The target was a Toll/interleukin-1 receptor domain-containing protein from Bacteroidales, possibly a single domain of it. Its site combined aromatic and aliphatic side chains from loops and helices with several charged residues.

Target sequence: MPNPDIPIDDKANPNPDEMDHQVFISYSRKDSEAVRPICGILNELNVKYWIDIDGIYSGDNYKEIIGHAIKETDLVLFVSSVNSNSSKNVTKEIGLADKYGKTIIPVRLDNSPYNPKIDYDLNSIDCIDISGGNPEMYEKLRKTVRARLVISCSSTKK

Starting minibinder, 63 residues in two helices: MELSDEELVAILRVLSRIVHRMQKNGDYSEEFRRLNFRYYLFYSEYYKRREARRAREREEAQQ

This is the structural model for those sequences.
């Protein structure tokens, strides 16, 4: 008899929507105010998300723990700023997302250059620039997230 | 820590509901940080157990 304690596929996962996170948000805590509207958009779309937290165990298991969360997402939002581009944790998260083949959408808070360690992977990717507070750019963010998640929804989940 | 698979899933369901409710309310307090951190930890363990089970099943299917 199979062990019934933990489900192992679509049939055996009792509440997959409760554990599925479609988005991982990588940002610096110094940018918390600017991230609120982004989270608001995700909340309006009924999108579950992981949010990066400064101070999650420094160094020891960080890469593994964060990596497992990223591996299960469909989309990574990189909130780019002078703060996040100088953050070792944010840079590592983006590196992991790229390593795992995840779609990364840069959301720019300012014109700071990307960290050199991730710059090559990001400069060929269209970004969404919300630095000016323009409502059109927030609407573009909403449309982009919705469109990307619709594409992922048509794929078999892991 | 010696959690059964059932206990782990039960903890994850509770943490998921609390964390997502706090997120929807814009609550990013120190309490949110602590609960969110524990949620990441338990999710990582769940992920490892699930992947180990899937790997074992793939090997059995090849035999």
């Amino acid at each position: 008899m199979p062990n019934p304690d933990i489900p192992i596929d679509d049939k055996a996962n009792p509440n997959p929507d409760e554990m599925d996170h479609q988005v991982f948000i990588s940002y610096s805590r110094k940018d918390s105010e600017a991230v609120r509207p982004i989270c608001g958009i995700l909340n309006e779309l009924n999108v579950k998300y992981w949010i990066d937290i400064d101070g999650i165990y420094s160094g020891d298991n960080y890469k593994e723990i964060i990596g497992h969360a990223i591996k299960e997402t469909d989309l990574v939002l990189f909130v780019s700023s002078v703060n996040s581009n100088s953050s070792k944790n944010v840079t590592k998260e983006i590196g992991l997302a790229d390593k795992y083949g995840k779609t990364i959408i840069p959301v720019r808070l300012d014109n700071s250059p990307y960290n050199p360690k991730i710059d090559y992977d990001l400069n060929s990717i269209d970004c969404i620039d919300i630095s000016g507070g323009n409502p059109e750019m927030y609407e573009k963010l909403r449309k982009t997230v919705r469109a990307r998640l619709v594409i992922s929804c048509s794929s078999t989940k892991k | 820590m010696e959690l059964s698979d059932e206990e782990l899933v039960a903890i994850l369901r509770v943490l998921s509901r609390i964390v997502h409710r706090m997120q929807k309310n814009g609550d990013y307090s120190e309490e949110f940080r602590r609960l969110n951190f524990r949620y990441y930890l338990f999710y990582s363990e769940y992920y490892k157990r699930r992947e180990a089970r899937r790997a074992r099943e793939r090997e059995e299917a090849q035999q």

Binder helix 1 initially met target E18, M19, K48 and Y49, while helix 2 ran across target W50, I53, I65, H68 and E72. All structures were computed, and every effect on binding described here came from a calculated score of the interface, with nothing measured. Each design was built on the best one so far, called the reference, and compared with it. Replacements always refer to the binder.

E6V+K24I+S44D scored far below the starting design. No reliable pose emerged, so its contacts were unknown. Binder S44 had rested against target I65 and hydrogen-bonded to H68, while binder K24 had touched target N43 and E6 had lacked a steady partner. A carboxylate beside an isoleucine may have been costly, but that effect was not isolated.

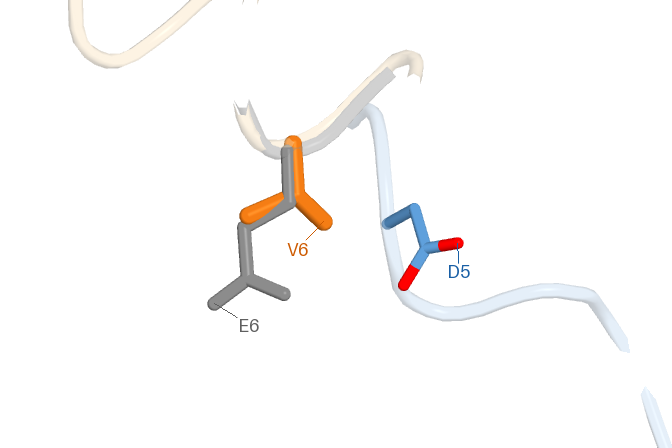
E6V near target D5, with the variant laid onto the earlier pose, the old side chain in gray, the new one in orange and the target residue in blue. Throughout, dashed lines are the polar contacts of just the one model drawn; a bond that most other predictions lack is treated as absent in the text.

Y28F+L41V scored above the starting design and became the reference. In the binder's connecting loop, F28 gave up the hydrogen bond to target Y49 but stayed against I51. In helix 2, the shorter V41 only grazed target I65, where leucine had packed. Both lost interactions were apparently dispensable, although the contacts did not explain the gain.

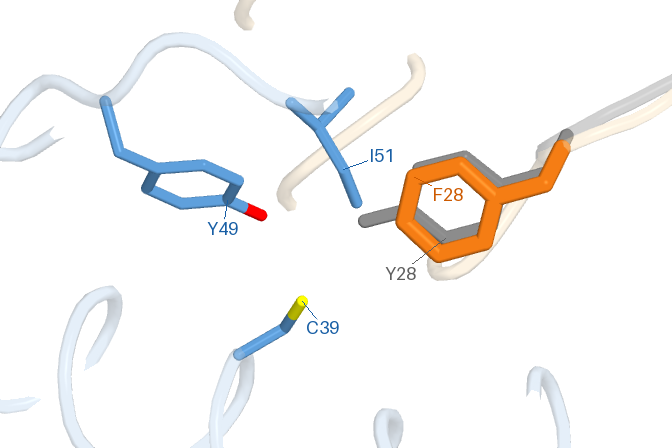
Y28F beside target C39, Y49 and I51.

S4T+D5N+Y40L was superior by the score, and all three replacements were carried forward. In helix 2, Y40 had reached target F24, W50, I53, I65, I66 and A69 and bonded to the I51 backbone; leucine retained only W50. Binder N5 gained packing against target I8, while T4 made no steady contact. A smaller residue at 40 may have let the helix settle more comfortably, though the new N-terminal contact could also have contributed.

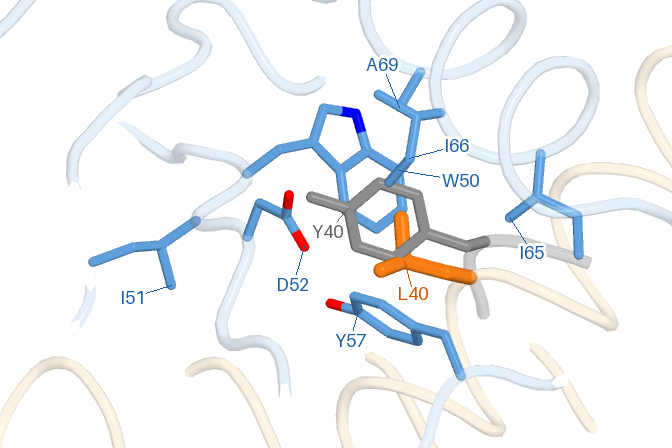
Y40L among target W50, I51, I65, I66 and A69.

With K48I+R54Y, predicted binding was weaker. These helix 2 replacements removed the salt bridges from binder K48 to target E64 and from binder R54 to target D10. The isoleucine still touched target H68, the tyrosine found no lasting partner, and the pose moved. Losing positive charges opposite acidic residues was a plausible cause.

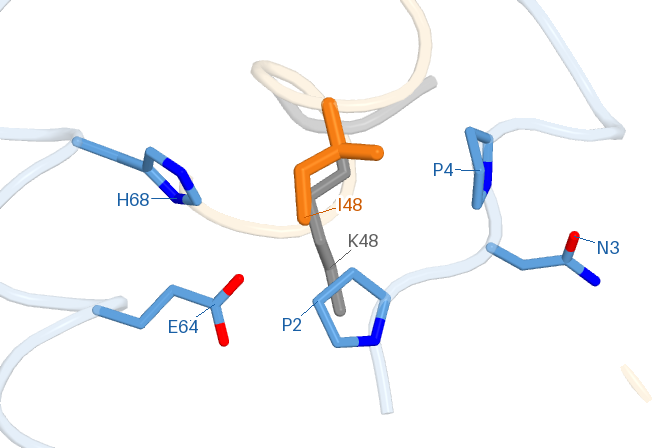
K48I with target P4, E64 and H68.

E6M+Y43N was predicted to be strongly deleterious. Binder Y43, in helix 2, had lain against target W50 and E72, whereas asparagine merely brushed H68 and A69. Binder Y39 also lost its hydrogen bond to target H21. New contacts from M6 to target D5 and I6 did not rescue the design, suggesting that the ring at 43 mattered more.

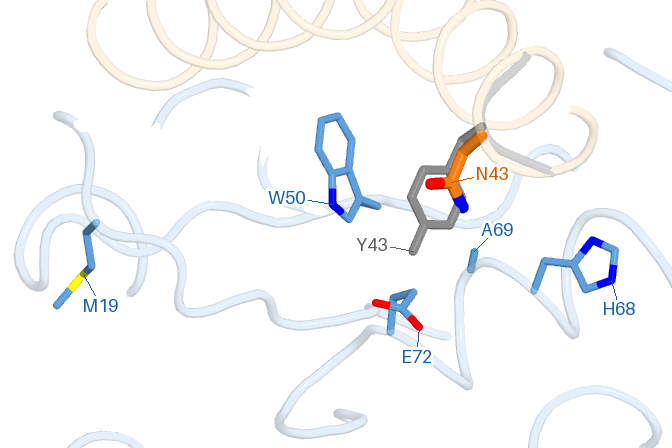
Y43N near target W50, H68, A69 and E72.

R13L+R53N was predicted to be neutral and was not kept. In helix 1, L13 traded a salt bridge with target E18 for packing that spanned E18 and M19. In helix 2, N53 lost arginine's bonds to target D10 and the I8 backbone. The binder shifted and its V9 met target A12 and N13, so added packing may have offset the lost charge pairs.

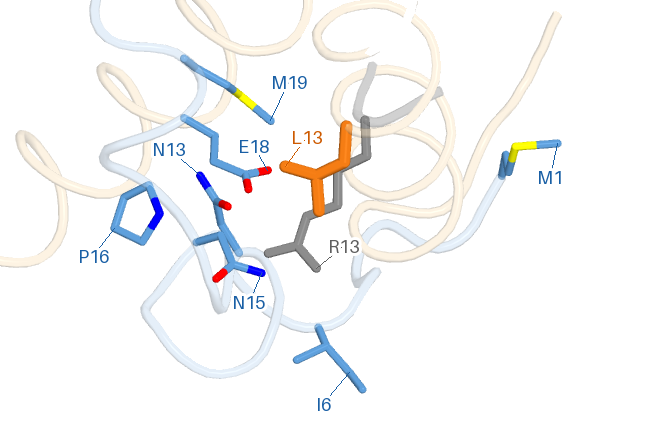
R13L beside target N13, E18 and M19.

The modelled interaction got weaker with R17I+F28Y+N36S. Binder Y28 recovered its hydrogen bond to target Y49, but the shorter S36 in helix 2 lost asparagine's bond to the target I51 backbone. Binder position 17 had little contact before or after. The pose changed, and the salt bridge to target E64 disappeared. These losses may have outweighed the restored bond.

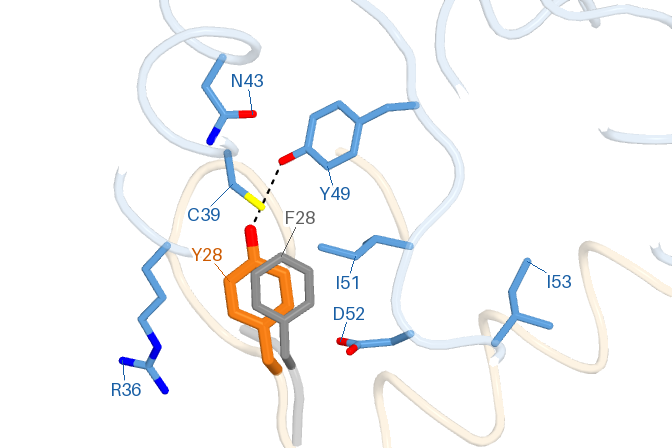
F28Y among target R36, C39, Y49 and I51.

N36R+R54K was far inferior by the score. Binder R36 leaned on target W50 and bonded to the backbone of Y49 instead of I51. Binder K54 kept a positive charge but did not maintain the salt bridge to target D10. Reach and hydrogen-bond geometry seemed to matter, though either replacement could have caused the drop.

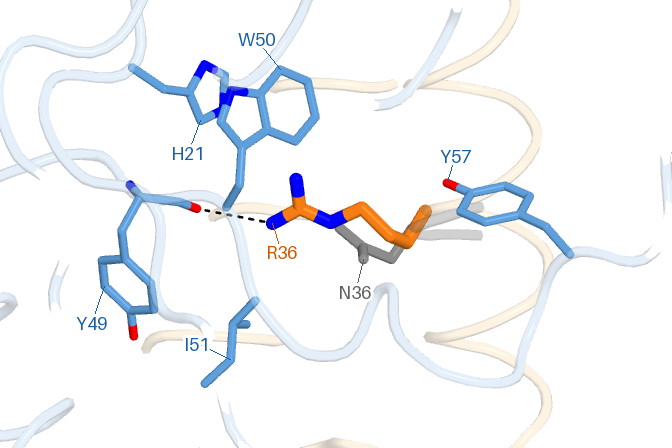
N36R next to target Y49, W50 and I51.

R13K+L40P scored far below the reference. The model could not place this binder with confidence. Previously, binder R13 had paired with target E18 and binder L40 had touched target W50. Proline was the likelier culprit, because it lacks a backbone hydrogen-bond donor and could distort helix 2 in the middle of the interface.

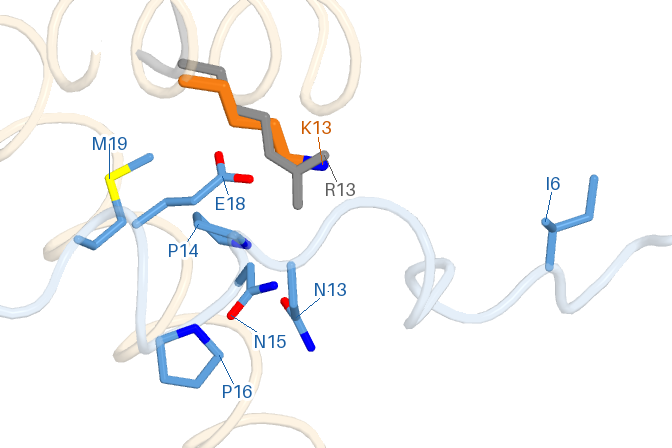
R13K near target N15, E18 and M19.

Predicted binding was much weaker for R13S+N36S+S44A. Each replacement removed a polar interaction: binder 13 lost its salt bridge to target E18, binder 36 its bond to the target I51 backbone, and binder 44 its bond to target H68. Since the design containing R13L had tolerated losing that salt bridge, the helix 2 hydrogen bonds were the more probable explanation.

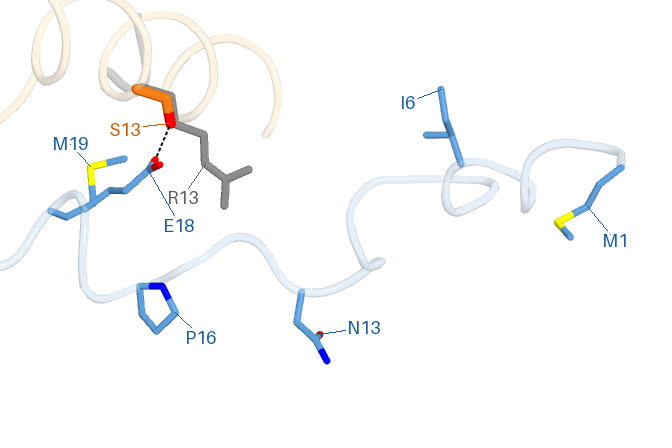
R13S with target P16, E18 and M19.

Predicted binding was stronger for Y43F+R53Y, which became the reference. Binder F43 preserved packing with target W50 and E72, so those contacts did not need the hydroxyl. Binder Y53 exchanged arginine's polar bonds for packing against target P7 and D9; aromatic rings often sit well on proline. Binder R33 also gained a salt bridge with target D52, and binder N36 a bond to that residue's backbone. Neither replacement could be credited separately.

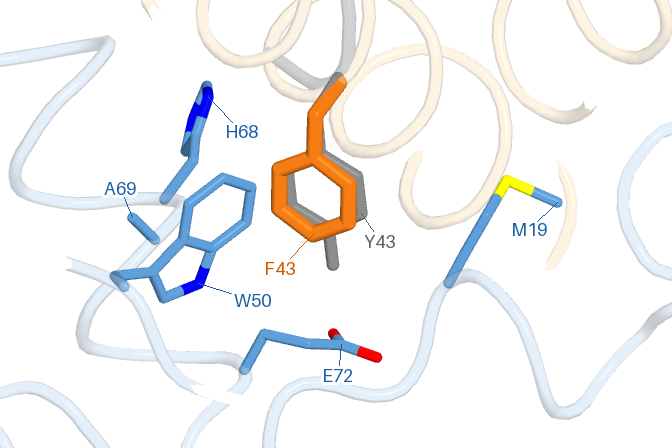
Y43F near target W50, H68, A69 and E72.

N5V+G26E made the modelled interaction much weaker. Binder V5 lost the contact with target I8, and loop residue E26 had no steady partner. The binder moved, giving up its new bonds to target D52. Glycine can adopt backbone angles that glutamate disfavors, so strain between the helices was one possible reason, alongside the lost packing.

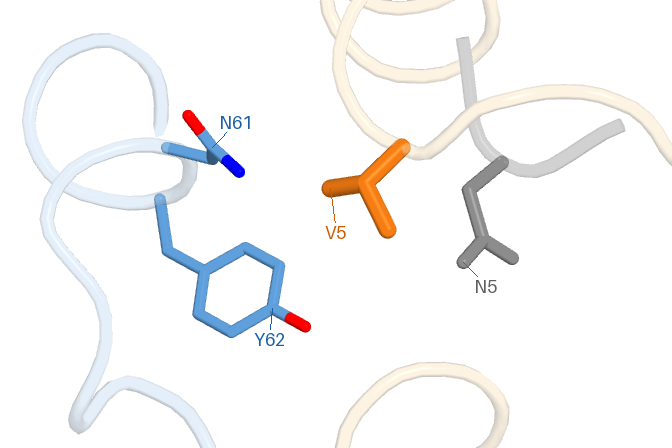
N5V with target N61 and Y62, the old binder laid onto the new pose.

R33K+L40Y+Y47R was predicted to be strongly deleterious. Binder Y40 regained broad packing and its bond to the target I51 backbone, while binder N36 lost its bond to target D52. Binder K33 paired with target D54 instead of D52, and binder R47 paired with target E72 but sat near the positive K71. Charge repulsion or bulk at 40 may have hurt; more extensive contact there did not ensure a better score.

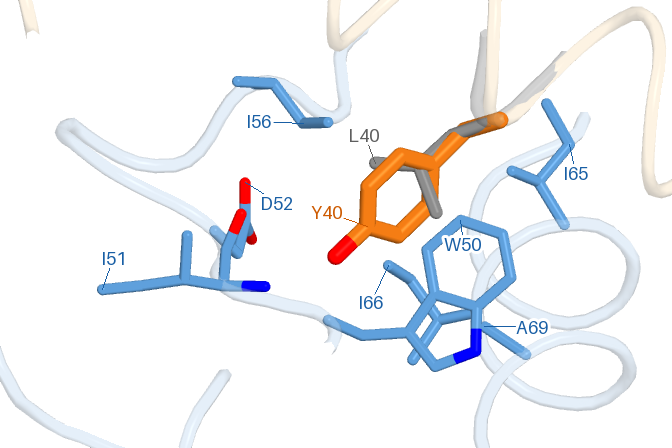
L40Y among target W50, I51, I56, I65, I66 and A69.

R13A+R33E scored about level with the reference, which was retained. Binder E33 turned a like-charge encounter with target R29 into a salt bridge and also contacted I53, I56 and Y57. However, the bonds to target D52 vanished, and binder A13 lost arginine's packing against target N15. The gains and losses appeared to cancel.

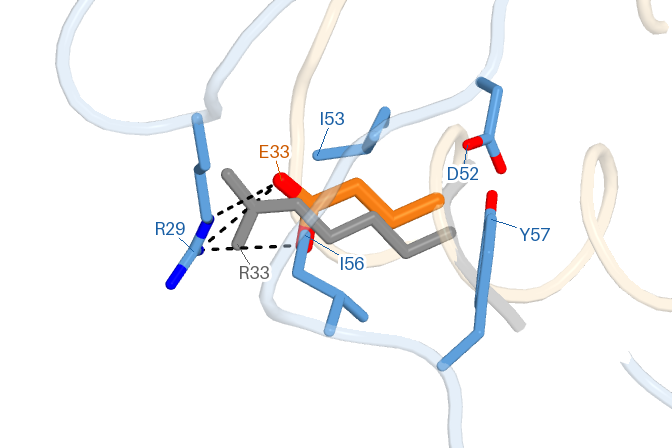
R33E beside target R29, D52, I53, I56 and Y57.

V9I+H20R left predicted binding essentially unchanged and was not adopted. In helix 1, the larger I9 packed against target I8. Binder R20 lost histidine's hydrogen bond to target H21 and brought a positive charge near target K48. Better hydrophobic contact may have balanced poorer polar chemistry.

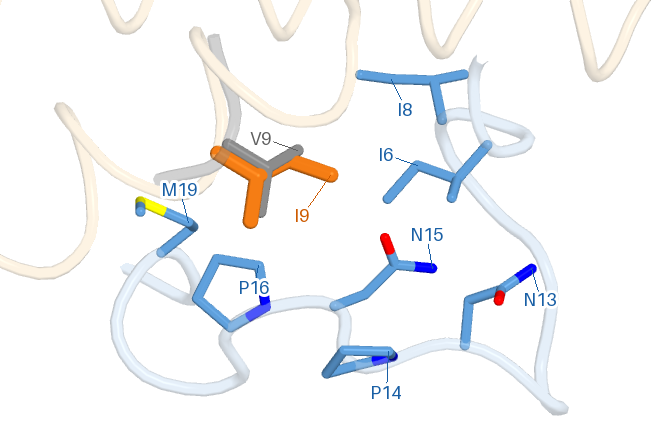
V9I near target I8, N13 and M19.

T4F+N36M+F43Q was far inferior by the score. No dependable pose was obtained. Binder T4 had only skimmed target D5, but binder N36 had bonded to the target backbone at I51 and D52, which a methionine side chain cannot reproduce. Glutamine also removed the ring facing target W50. Both changes echoed earlier losses at positions 36 and 43.

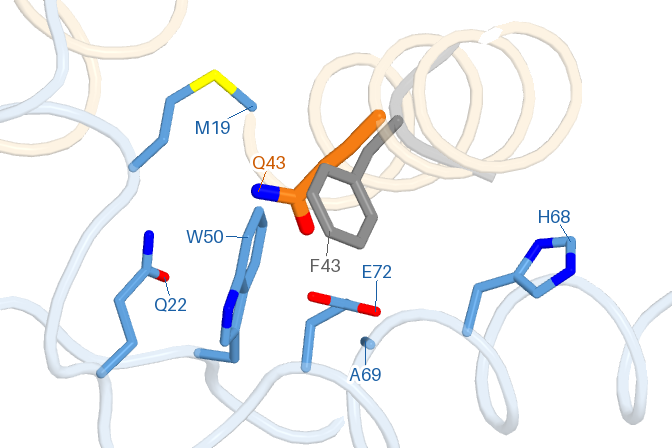
F43Q with target M19, W50, H68 and E72.

With F32I+Y47R, the modelled interaction got much weaker. Binder I32 lost phenylalanine's packing against target I51. Binder R47 again formed a salt bridge with target E72 while approaching K71, and the bonds to target D52 were lost. The new charge pair was apparently poor compensation for removing these helix 2 aromatics.

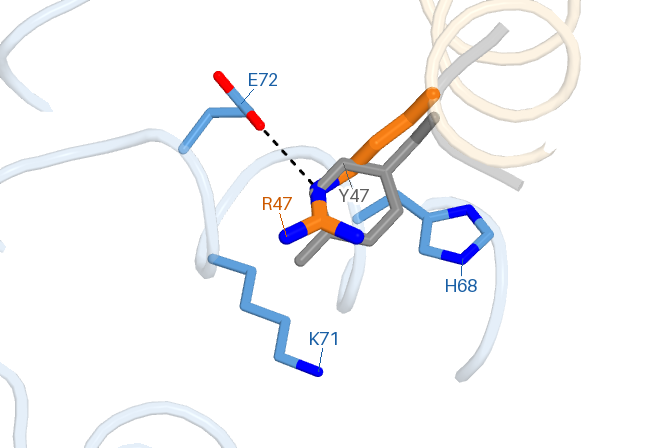
Y47R beside target H68, K71 and E72.

Y47L+R49H+R50K scored far below the reference. Binder L47 touched target H68 and E72 but no longer K71, and binder H49 lost contact with target I8. Binder K50 kept neither arginine's packing against target I8 and D9 nor its salt bridge to E72. This stretch of helix 2 may depend on side-chain shape and reach as well as charge.

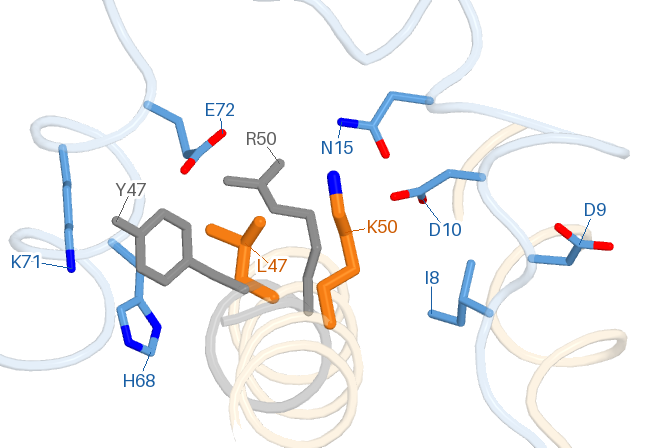
Y47L and R50K with target I8, D9, D10, H68, K71 and E72.

Y46V+Y47A was inferior by the score. Binder V46 kept target M19 but lost I8, while binder A47 kept target H68 but lost K71. Each tyrosine had spanned more of the target surface than its small replacement, which probably explained the decline.

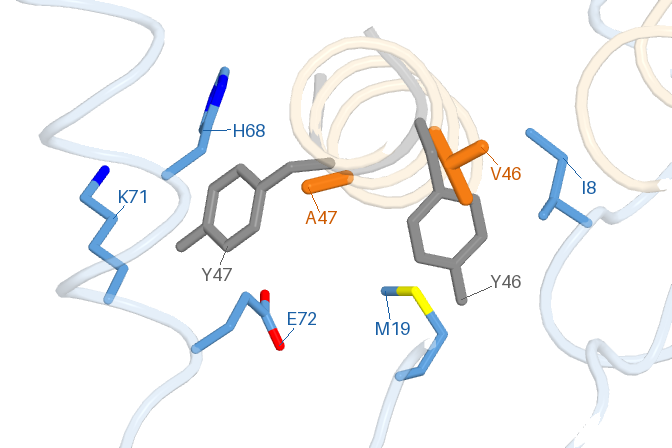
Y46V and Y47A with target I8, M19, H68, K71 and E72.

The best design overall carried S4T+D5N+Y28F+Y40L+L41V+Y43F+R53Y. It scored far above the start, and its interface was predicted with confidence.

Final sequence: MELTNEELVAILRVLSRIVHRMQKNGDFSEEFRRLNFRYLVFFSEYYKRREAYRAREREEAQQ

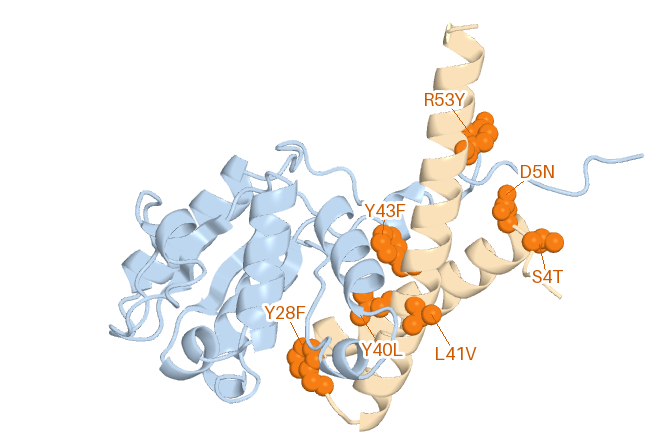
The whole final complex, with the target in pale blue, the binder in pale orange and the side chains that differ from the start as orange spheres.

The predictions favored an interface carried mainly by binder helix 2, although every replacement came with others and each positional preference remains an inference. Against target W50, they favored leucine at binder 40 and an aromatic ring at 43. They also favored keeping binder F32 on target I51, binder Y46 across target I8 and M19, and binder Y47 along target H68 and K71. Binder F28, V41 and Y53 each arrived in an improved design, as did N5, which contacted target I8.

The preferred polar contacts were from binder N36 to the target backbone at I51 and D52, binder S44 to target H68, binder K48 to target E64, and binder R50 to target E72. Both designs that replaced binder R54 scored lower, whereas positions 9, 13, 20 and 33 accepted some changes without net gain. The predictions argued against proline within helix 2, polar amides at 43, and replacing N36, S44, Y47 or the loop glycine. They also disfavored the designs that swapped arginine for lysine at 50 or 54, where the charge stayed but the salt bridge was lost.